# A nanobody against a Succinivibrionaceae DUF1492 domain-containing protein

The starting design is a nanobody that sits against a mostly helical surface of a DUF1492 domain-containing protein from Succinivibrionaceae.

Target: MNAKEFLSRGINLERHVRNLTNEIEHYRSLVNNCSVTYSDMPKSTTENYKLEDCTQKIIDLQKELSDAMADLVDVKCAITRAIHKIGNYDYEDLLVKRYVFCETWEKIAEDMNYELRYIHKLHGKALRELKFFS

Starting nanobody: EVQLLESGGGLVQPGGSLRLSCAASGFTLRKKSMSWVRQAPGKGPEWVSGILRYSGYTYYADSVKGRFTISRDNSKNTLYLQMNSLRAEDTAVYYCARVLNPYFFGEFDYRGQGTLVTVSS

Computed backbone of the complex, before any changes:
């Protein structure tokens, strides 16, 4: 097991958080559209049941999101602490951008004013420094 | 006092299944990220699976993904590892561990004494 494999898990958790957020907004949009339409029309029993189901789904998703964000804070705090033990500005800057801010490789290369190929080379060097802190 | 007690190991044929249990005492399992680690004879420790404390989000080593499932029962303060499609290379002593660094899952402050799983014809 190498550091790159573990570091990618932080990115996957961030994606999970984003997916939950998007799912919540989806269900909120369904509720809002139903509410606007309802003001002009009488509600059926079936429509009330569907609205209650969407509202309950939003509540359940909000709890999942809260728990996922708490875990994400734990993970980001741990990796930030480990990264800062390296003591090399470029390695720390790259690793923070990639694994704490979850930037794409292309964005990182742009922000640091390096070629993409060099960013990948720098990444490999930075990962080697991270491994010995555990 | 923190204690972790693994059980459920044994001898099983290739392709078989086992469920390992880890009873935790001295702390609330739900409040800690947890992992399963295994050690085959003559080898160093190998991380197998982990579960995050708040969400219960799970992670697996590539060697076991799709075959093993980590879970927990907070009411029994017990961690589980369901192992399916077992192979000879899964033969090891299996430990549950309380994770110190949730980023790596391989850094822990406590582990149990382990339970032996032997996969053999």
């Amino acid at each position: 097991m190498n550091a790159k494999e573990f570091l990618s898990r932080g990115i996957n958790l961030e994606r999970h958080v984003r997916n939950l957020t998007n799912e919540i907004e989806h269900y909120r949009s369904l509720v809002n559209n139903c509410s606007v339409t309802y003001s002009d029309m009488p509600k059926s029993t079936t429509e009330n049941y569907k609205l209650e189901d969407c509202t309950q789904k939003i509540i359940d998703l909000q709890k999942e999101l809260s728990d996922a964000m708490a875990d994400l804070v734990d993970v980001k705090c741990a990796i930030t602490r480990a990264i800062h033990k390296i003591g090399n500005y470029d390695y720390e800057d790259l690793l923070v951008k990639r694994y704490v801010f979850c930037e794409t490789w292309e964005k990182i290369a742009e922000d640091m004013n390096y070629e993409l190929r060099y960013i990948h080379k720098l990444h490999g060097k930075a990962l080697r420094e991270l491994k010995f802190f555990s | 006092e923190v204690q972790l007690l693994e059980s459920g190991g044994g001898l099983v044929q290739p392709g078989g299944s086992l469920r390992l249990s880890c009873a935790a005492s001295g702390f609330t399992l739900r409040k800690k990220s947890m992992s399963w680690v295994r050690q085959a004879p003559g080898k160093g420790p190998e991380w197998v699976s982990g579960i995050l404390r708040y969400s219960g989000y799970t992670y697996y080593a590539d060697s076991v993904k799709g075959r093993f499932t980590i879970s927990r029962d907070n009411s029994k303060n017990t961690l589980y590892l369901q192992m399916n499609s077992l192979r000879a290379e899964d033969t090891a002593v299996y430990y549950c561990a309380r994770v110190l660094n949730p980023y790596f899952f391989g850094e822990f402050d406590y582990r149990g004494q382990g339970t032996l799983v032997t996969v053999s014809s």

Numbering is sequential along each chain and follows no antibody scheme. The binder's CDR2 meets an acidic target patch (D67, D71, D74) and reaches target R9, L13 and H16. CDR3 lies against target residues including F6, D74 and V75, while CDR1 and the framework add further contacts. All structures, and all gains or losses in binding, are estimated by computation rather than measured. Each mutant is compared with its parent, the best design so far.

## CDR2 and the acidic patch

What does L52R+N101M do across CDR2 and CDR3?

Result: Predicted binding is reduced. Binder L52 rests against target D71, whereas R52 forms a salt bridge with it and touches target D67. Binder N101 only grazes the target, while M101 meets target R9 and V75. The pose shifts, so the new charge pair may come at the expense of overall fit.

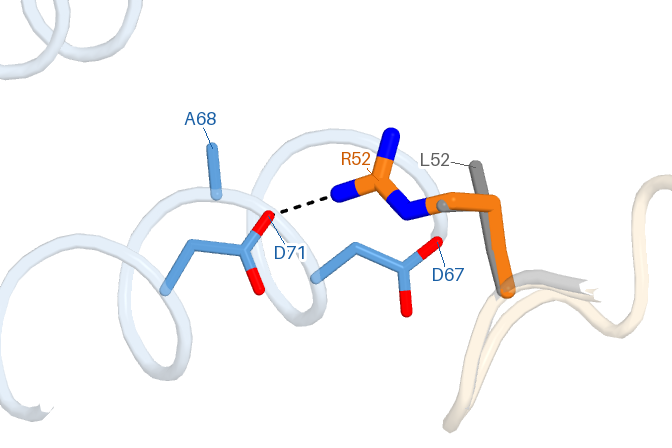
L52R near target D67, A68 and D71, with the parent overlaid on the new pose (old side chain gray, new orange, target blue). Dashes in these pictures mark polar contacts in a single prediction; the discussion ignores those that don't recur across predictions.

How does the CDR2 mutant R53H+Y59V fare?

Result: It underperforms badly in silico. In the parent, R53 forms a salt bridge with target D74, and Y59 lies along target R9 and hydrogen-bonds to its backbone. The mutant cannot be placed reliably. Both replacements may be too short for those bonds, but their effects are not separated.

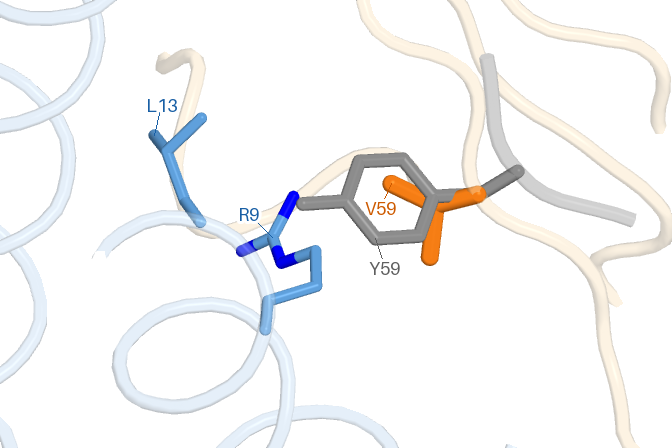
Y59V with target R9 and L13.

What follows from S55H+P102I, in CDR2 and CDR3?

Result: The pair is predicted to destabilize the complex. Binder S55 nestles against target D67 and A68 and hydrogen-bonds to D71, while binder P102 touches target D74. Larger residues may crowd these sites, though the mutant's position is too uncertain to tell.

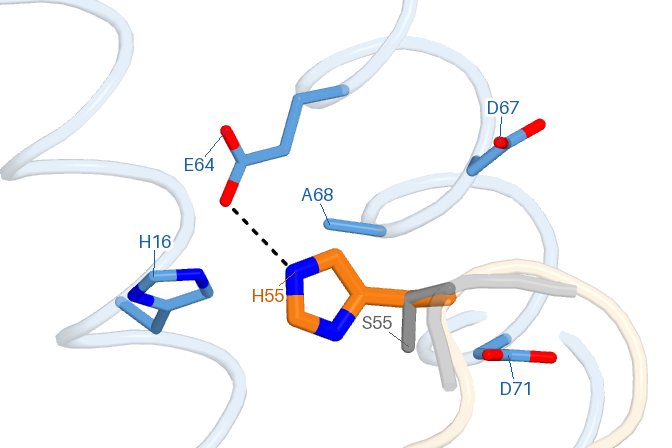
S55H with target H16, E64, D67, A68 and D71.

And what about S55G alone?

Result: Predicted binding is greatly reduced, and no dependable pose emerges. Glycine has no hydroxyl to offer target D71 and makes the backbone more flexible, either of which could loosen CDR2.

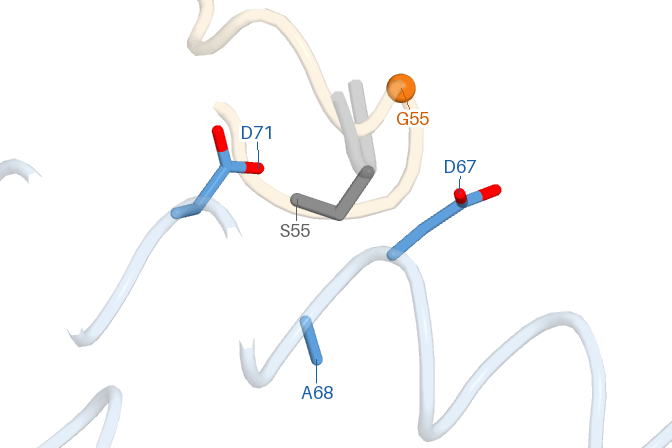
S55G overlaid on the parent's pose, near target D67, A68 and D71.

How does L52K+F105W, spanning CDR2 and CDR3, compare with the parent?

Result: It underperforms in silico. In an altered pose, K52 touches target D67 in place of leucine's contact with D71. Binder F105 brushes target F6, but W105 finds no lasting partner. A positive charge near the acidic patch appears insufficient in itself.

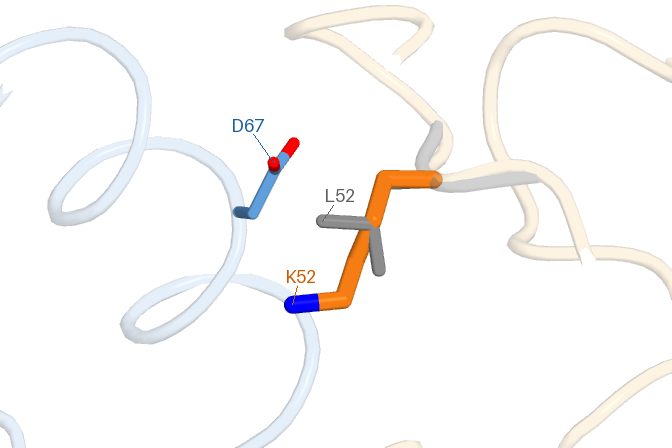
L52K near target D67, with the parent overlaid on the new pose.

What does the uncharged substitution L52Q do?

Result: It is predicted to destabilize the complex severely. Leucine's contact with target D71 gives way to an uncertain placement. Since all three mutants with a polar residue here lose ground, hydrophobic packing probably matters at this position.

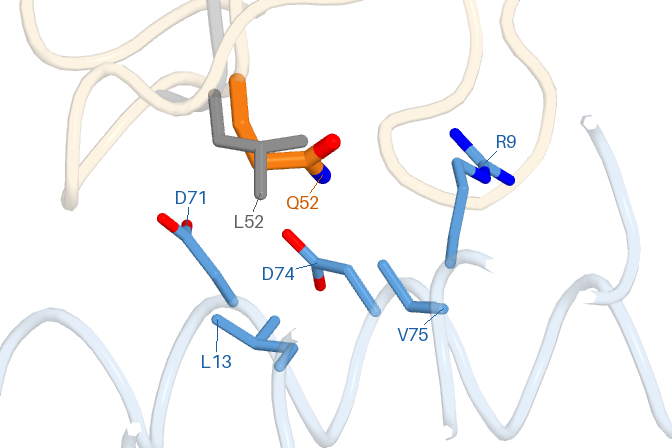
L52Q with target R9, L13, D71, D74 and V75.

## The middle of CDR3 and the CDR2 turn

What is the effect of F104S in CDR3?

Result: Predicted binding is improved, and this mutant becomes the parent. F104 leans on target F6, whereas S104 only skims target A78. Binder F105 now takes up the F6 contact, and binder Y103 leaves target F6 and V75 and gains C77. Removing the ring may let the loop settle more comfortably.

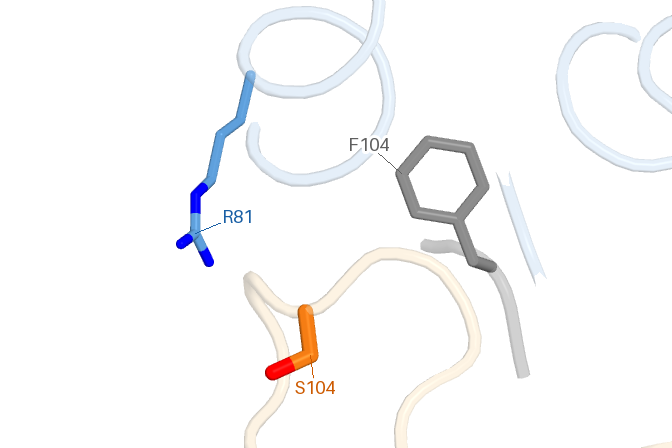
F104S near target R81, with the parent overlaid on the new pose.

How does the neighboring substitution Y103T fare?

Result: It outperforms the parent in silico and is carried forward. Both tyrosine and threonine touch target C77, so the contacts do not explain the gain. A smaller side chain may simply be easier to accommodate.

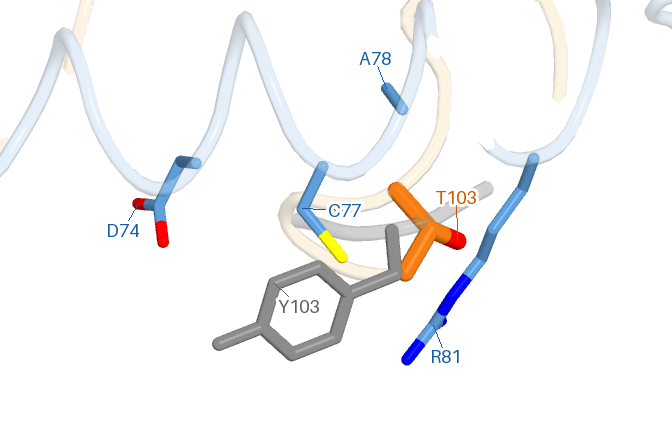
Y103T with target D74, C77, A78 and R81.

Back in CDR2, what does S55T do?

Result: Predicted binding is reduced. Threonine keeps serine's contacts with target D67, A68 and D71 and adds packing against D71. Elsewhere, binder D62 loses a hydrogen bond to target E5, while new contacts include a salt bridge from binder K65 to E5. These changes offer no clear cause, though the extra methyl may fit the turn poorly.

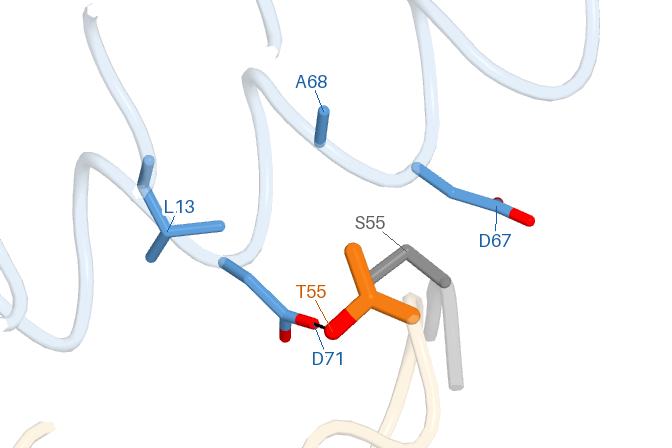
S55T with target L13, D67, A68 and D71.

## CDR3 and the target's aromatic patch

What happens with T103G+G106L in CDR3?

Result: The pair is predicted to stabilize the complex and gives the new parent. Position 103 trades packing against target C77 for a backbone hydrogen bond to target R9. G106 scarcely reaches target F133, but L106 contacts target F6, F132 and F133. Leucine plausibly shields these hydrophobic rings from water, although either substitution could supply the gain.

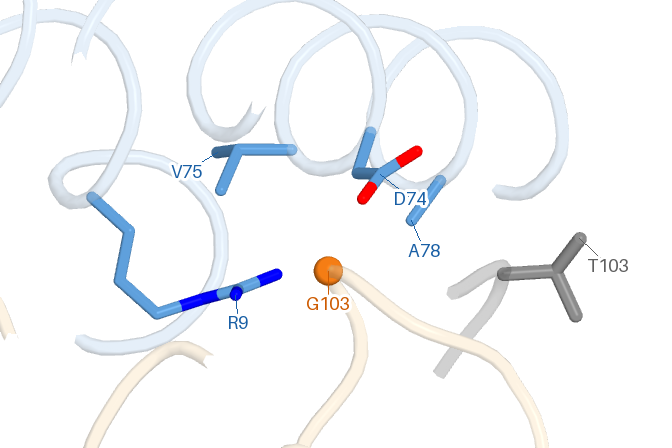
T103G near target R9, D74, V75 and A78, with the parent overlaid on the new pose.

How does G56D+L106F, in CDR2 and CDR3, perform?

Result: Predicted binding is sharply reduced. F106 retains leucine's aromatic partners and adds target M1 and S134. G56 lies just within reach of target D71, while D56 makes no consistent contact. Binder S55 loses target A68, and binder Y59 and D62 lose hydrogen bonds to target R9 and E5. Repulsion from the acidic patch could be responsible, as could the larger ring.

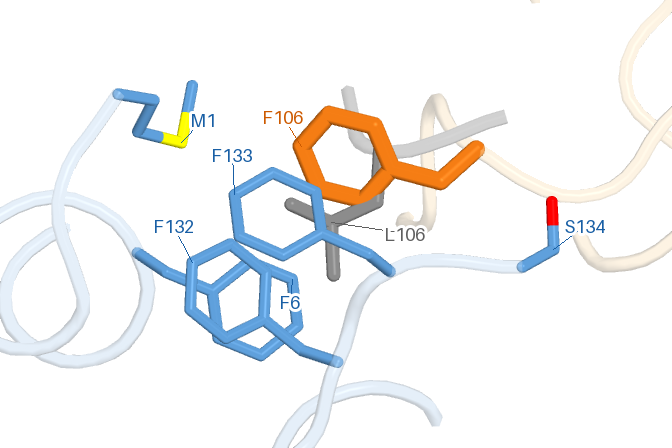
L106F with target M1, F6, F132, F133 and S134.

What does G103H do on its own?

Result: The mutant underperforms in silico. Histidine lies against target D74 and C77 but gives up glycine's backbone hydrogen bond to target R9. Together with Y103T, this suggests that position 103 suits a small residue.

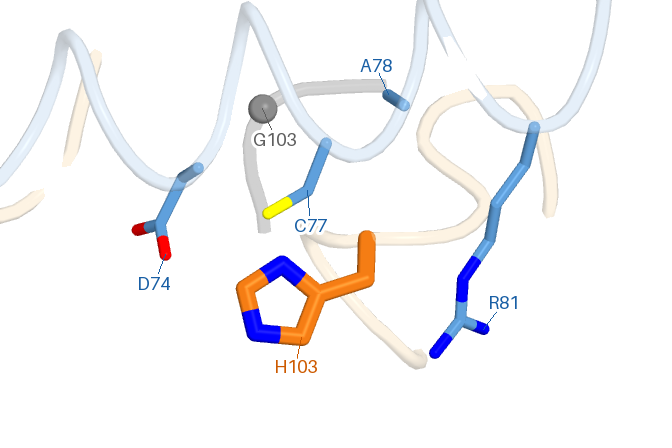
G103H near target D74, C77, A78 and R81, with the parent overlaid on the new pose.

Further along CDR3, what comes of E107M?

Result: It is predicted to destabilize the complex. E107 has no persistent target partner, and methionine merely brushes target F133. Target M1 passes from binder F105 to L106, and binder S104 gains a backbone hydrogen bond to target R9. The loop seems to adjust, but the contacts leave the loss unexplained.

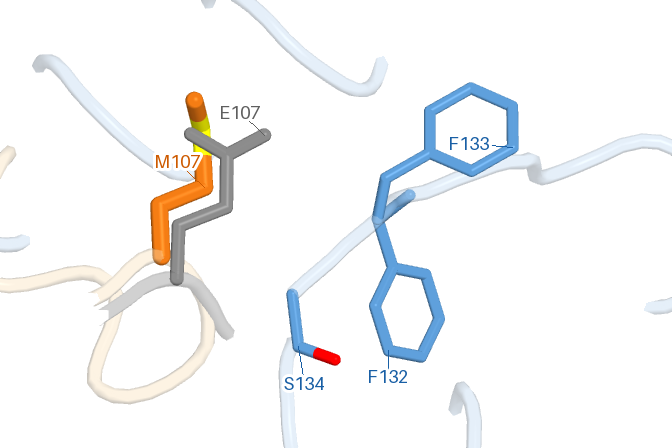
E107M with target F132, F133 and S134.

## The CDR2 tyrosines and target D74

How does Y59I+P102K, in CDR2 and CDR3, compare?

Result: It underperforms by a wide margin in silico. I59 still touches target R9 but lacks tyrosine's hydrogen bond. K102 exchanges proline's packing against target D74 for a backbone hydrogen bond to target R81. Binder G103 also loses its bond to R9, and binder F105 leaves target M1. A new salt bridge between binder E107 and target R81 apparently cannot compensate.

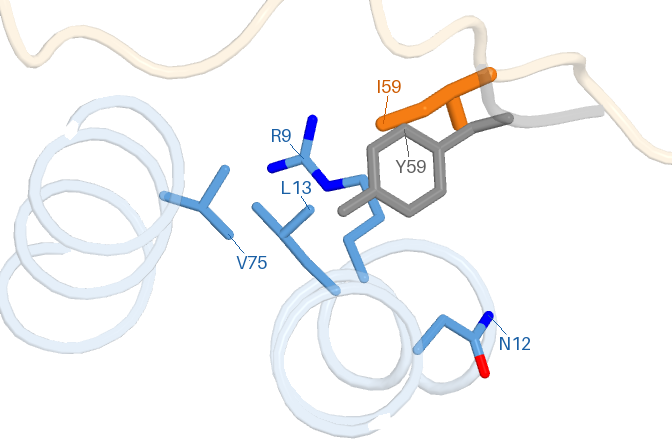
Y59I with target R9, N12, L13 and V75.

What is the effect of R53K+Y57S in CDR2?

Result: Predicted binding is strongly reduced. Lysine keeps the positive charge but loses arginine's salt bridge with target D74. Serine hardly reaches target L13 and H16, where the tyrosine rests, and binder Y59 loses its hydrogen bond to target R9. Reach and shape probably matter, though neither substitution is tested alone.

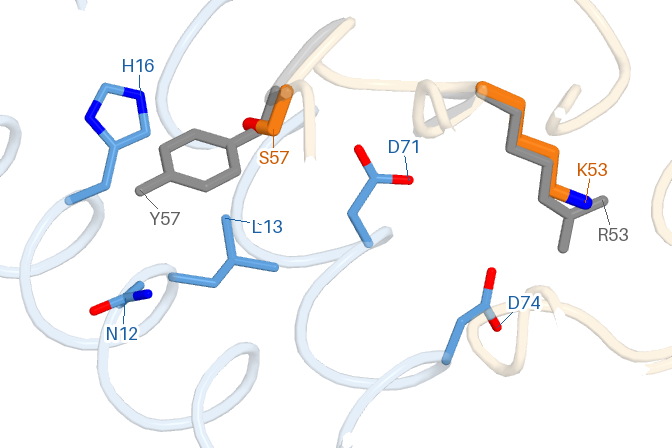
Y57S and R53K with target N12, L13, H16, D71 and D74.

## The whole interface

The best design carries Y103G+F104S+G106L. It far outperforms the start in silico, and its interface is predicted with confidence.

Final nanobody: EVQLLESGGGLVQPGGSLRLSCAASGFTLRKKSMSWVRQAPGKGPEWVSGILRYSGYTYYADSVKGRFTISRDNSKNTLYLQMNSLRAEDTAVYYCARVLNPGSFLEFDYRGQGTLVTVSS

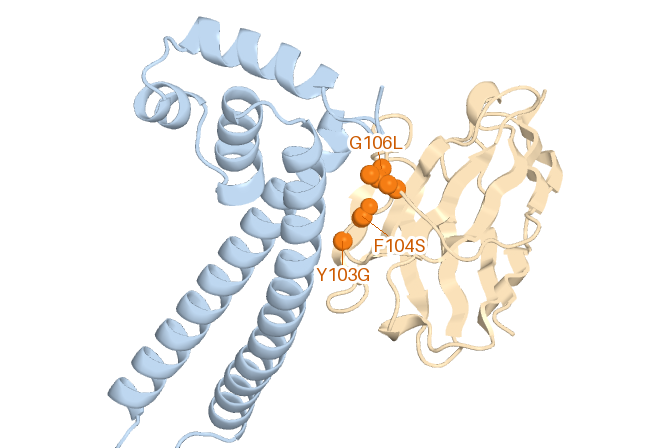
The final complex, with the target pale blue, the binder pale orange and side chains that differ from the start as orange spheres.

In CDR2, the predictions favor hydrophobic L52 against target D71 and V75, and the small hydroxyl-bearing S55 bonded to D71. Binder Y54 also contacts this patch but is never varied. Paired substitutions support keeping R53 for its salt bridge with target D74, Y57 against target L13 and H16, and Y59 bonded to target R9.

In CDR3, they favor small residues at 103 and 104. On paired evidence, they also favor proline at 102 against target D74 and leucine at 106 against target F6, F132 and F133.

The predictions argue against polar residues at 52, shrinking or enlarging S55, rings at 103 or 104, and methionine at 107. An acidic residue at 56 is also suspect. Added contacts alone are a poor guide, especially when they come with the loss of hydrogen bonds to target R9.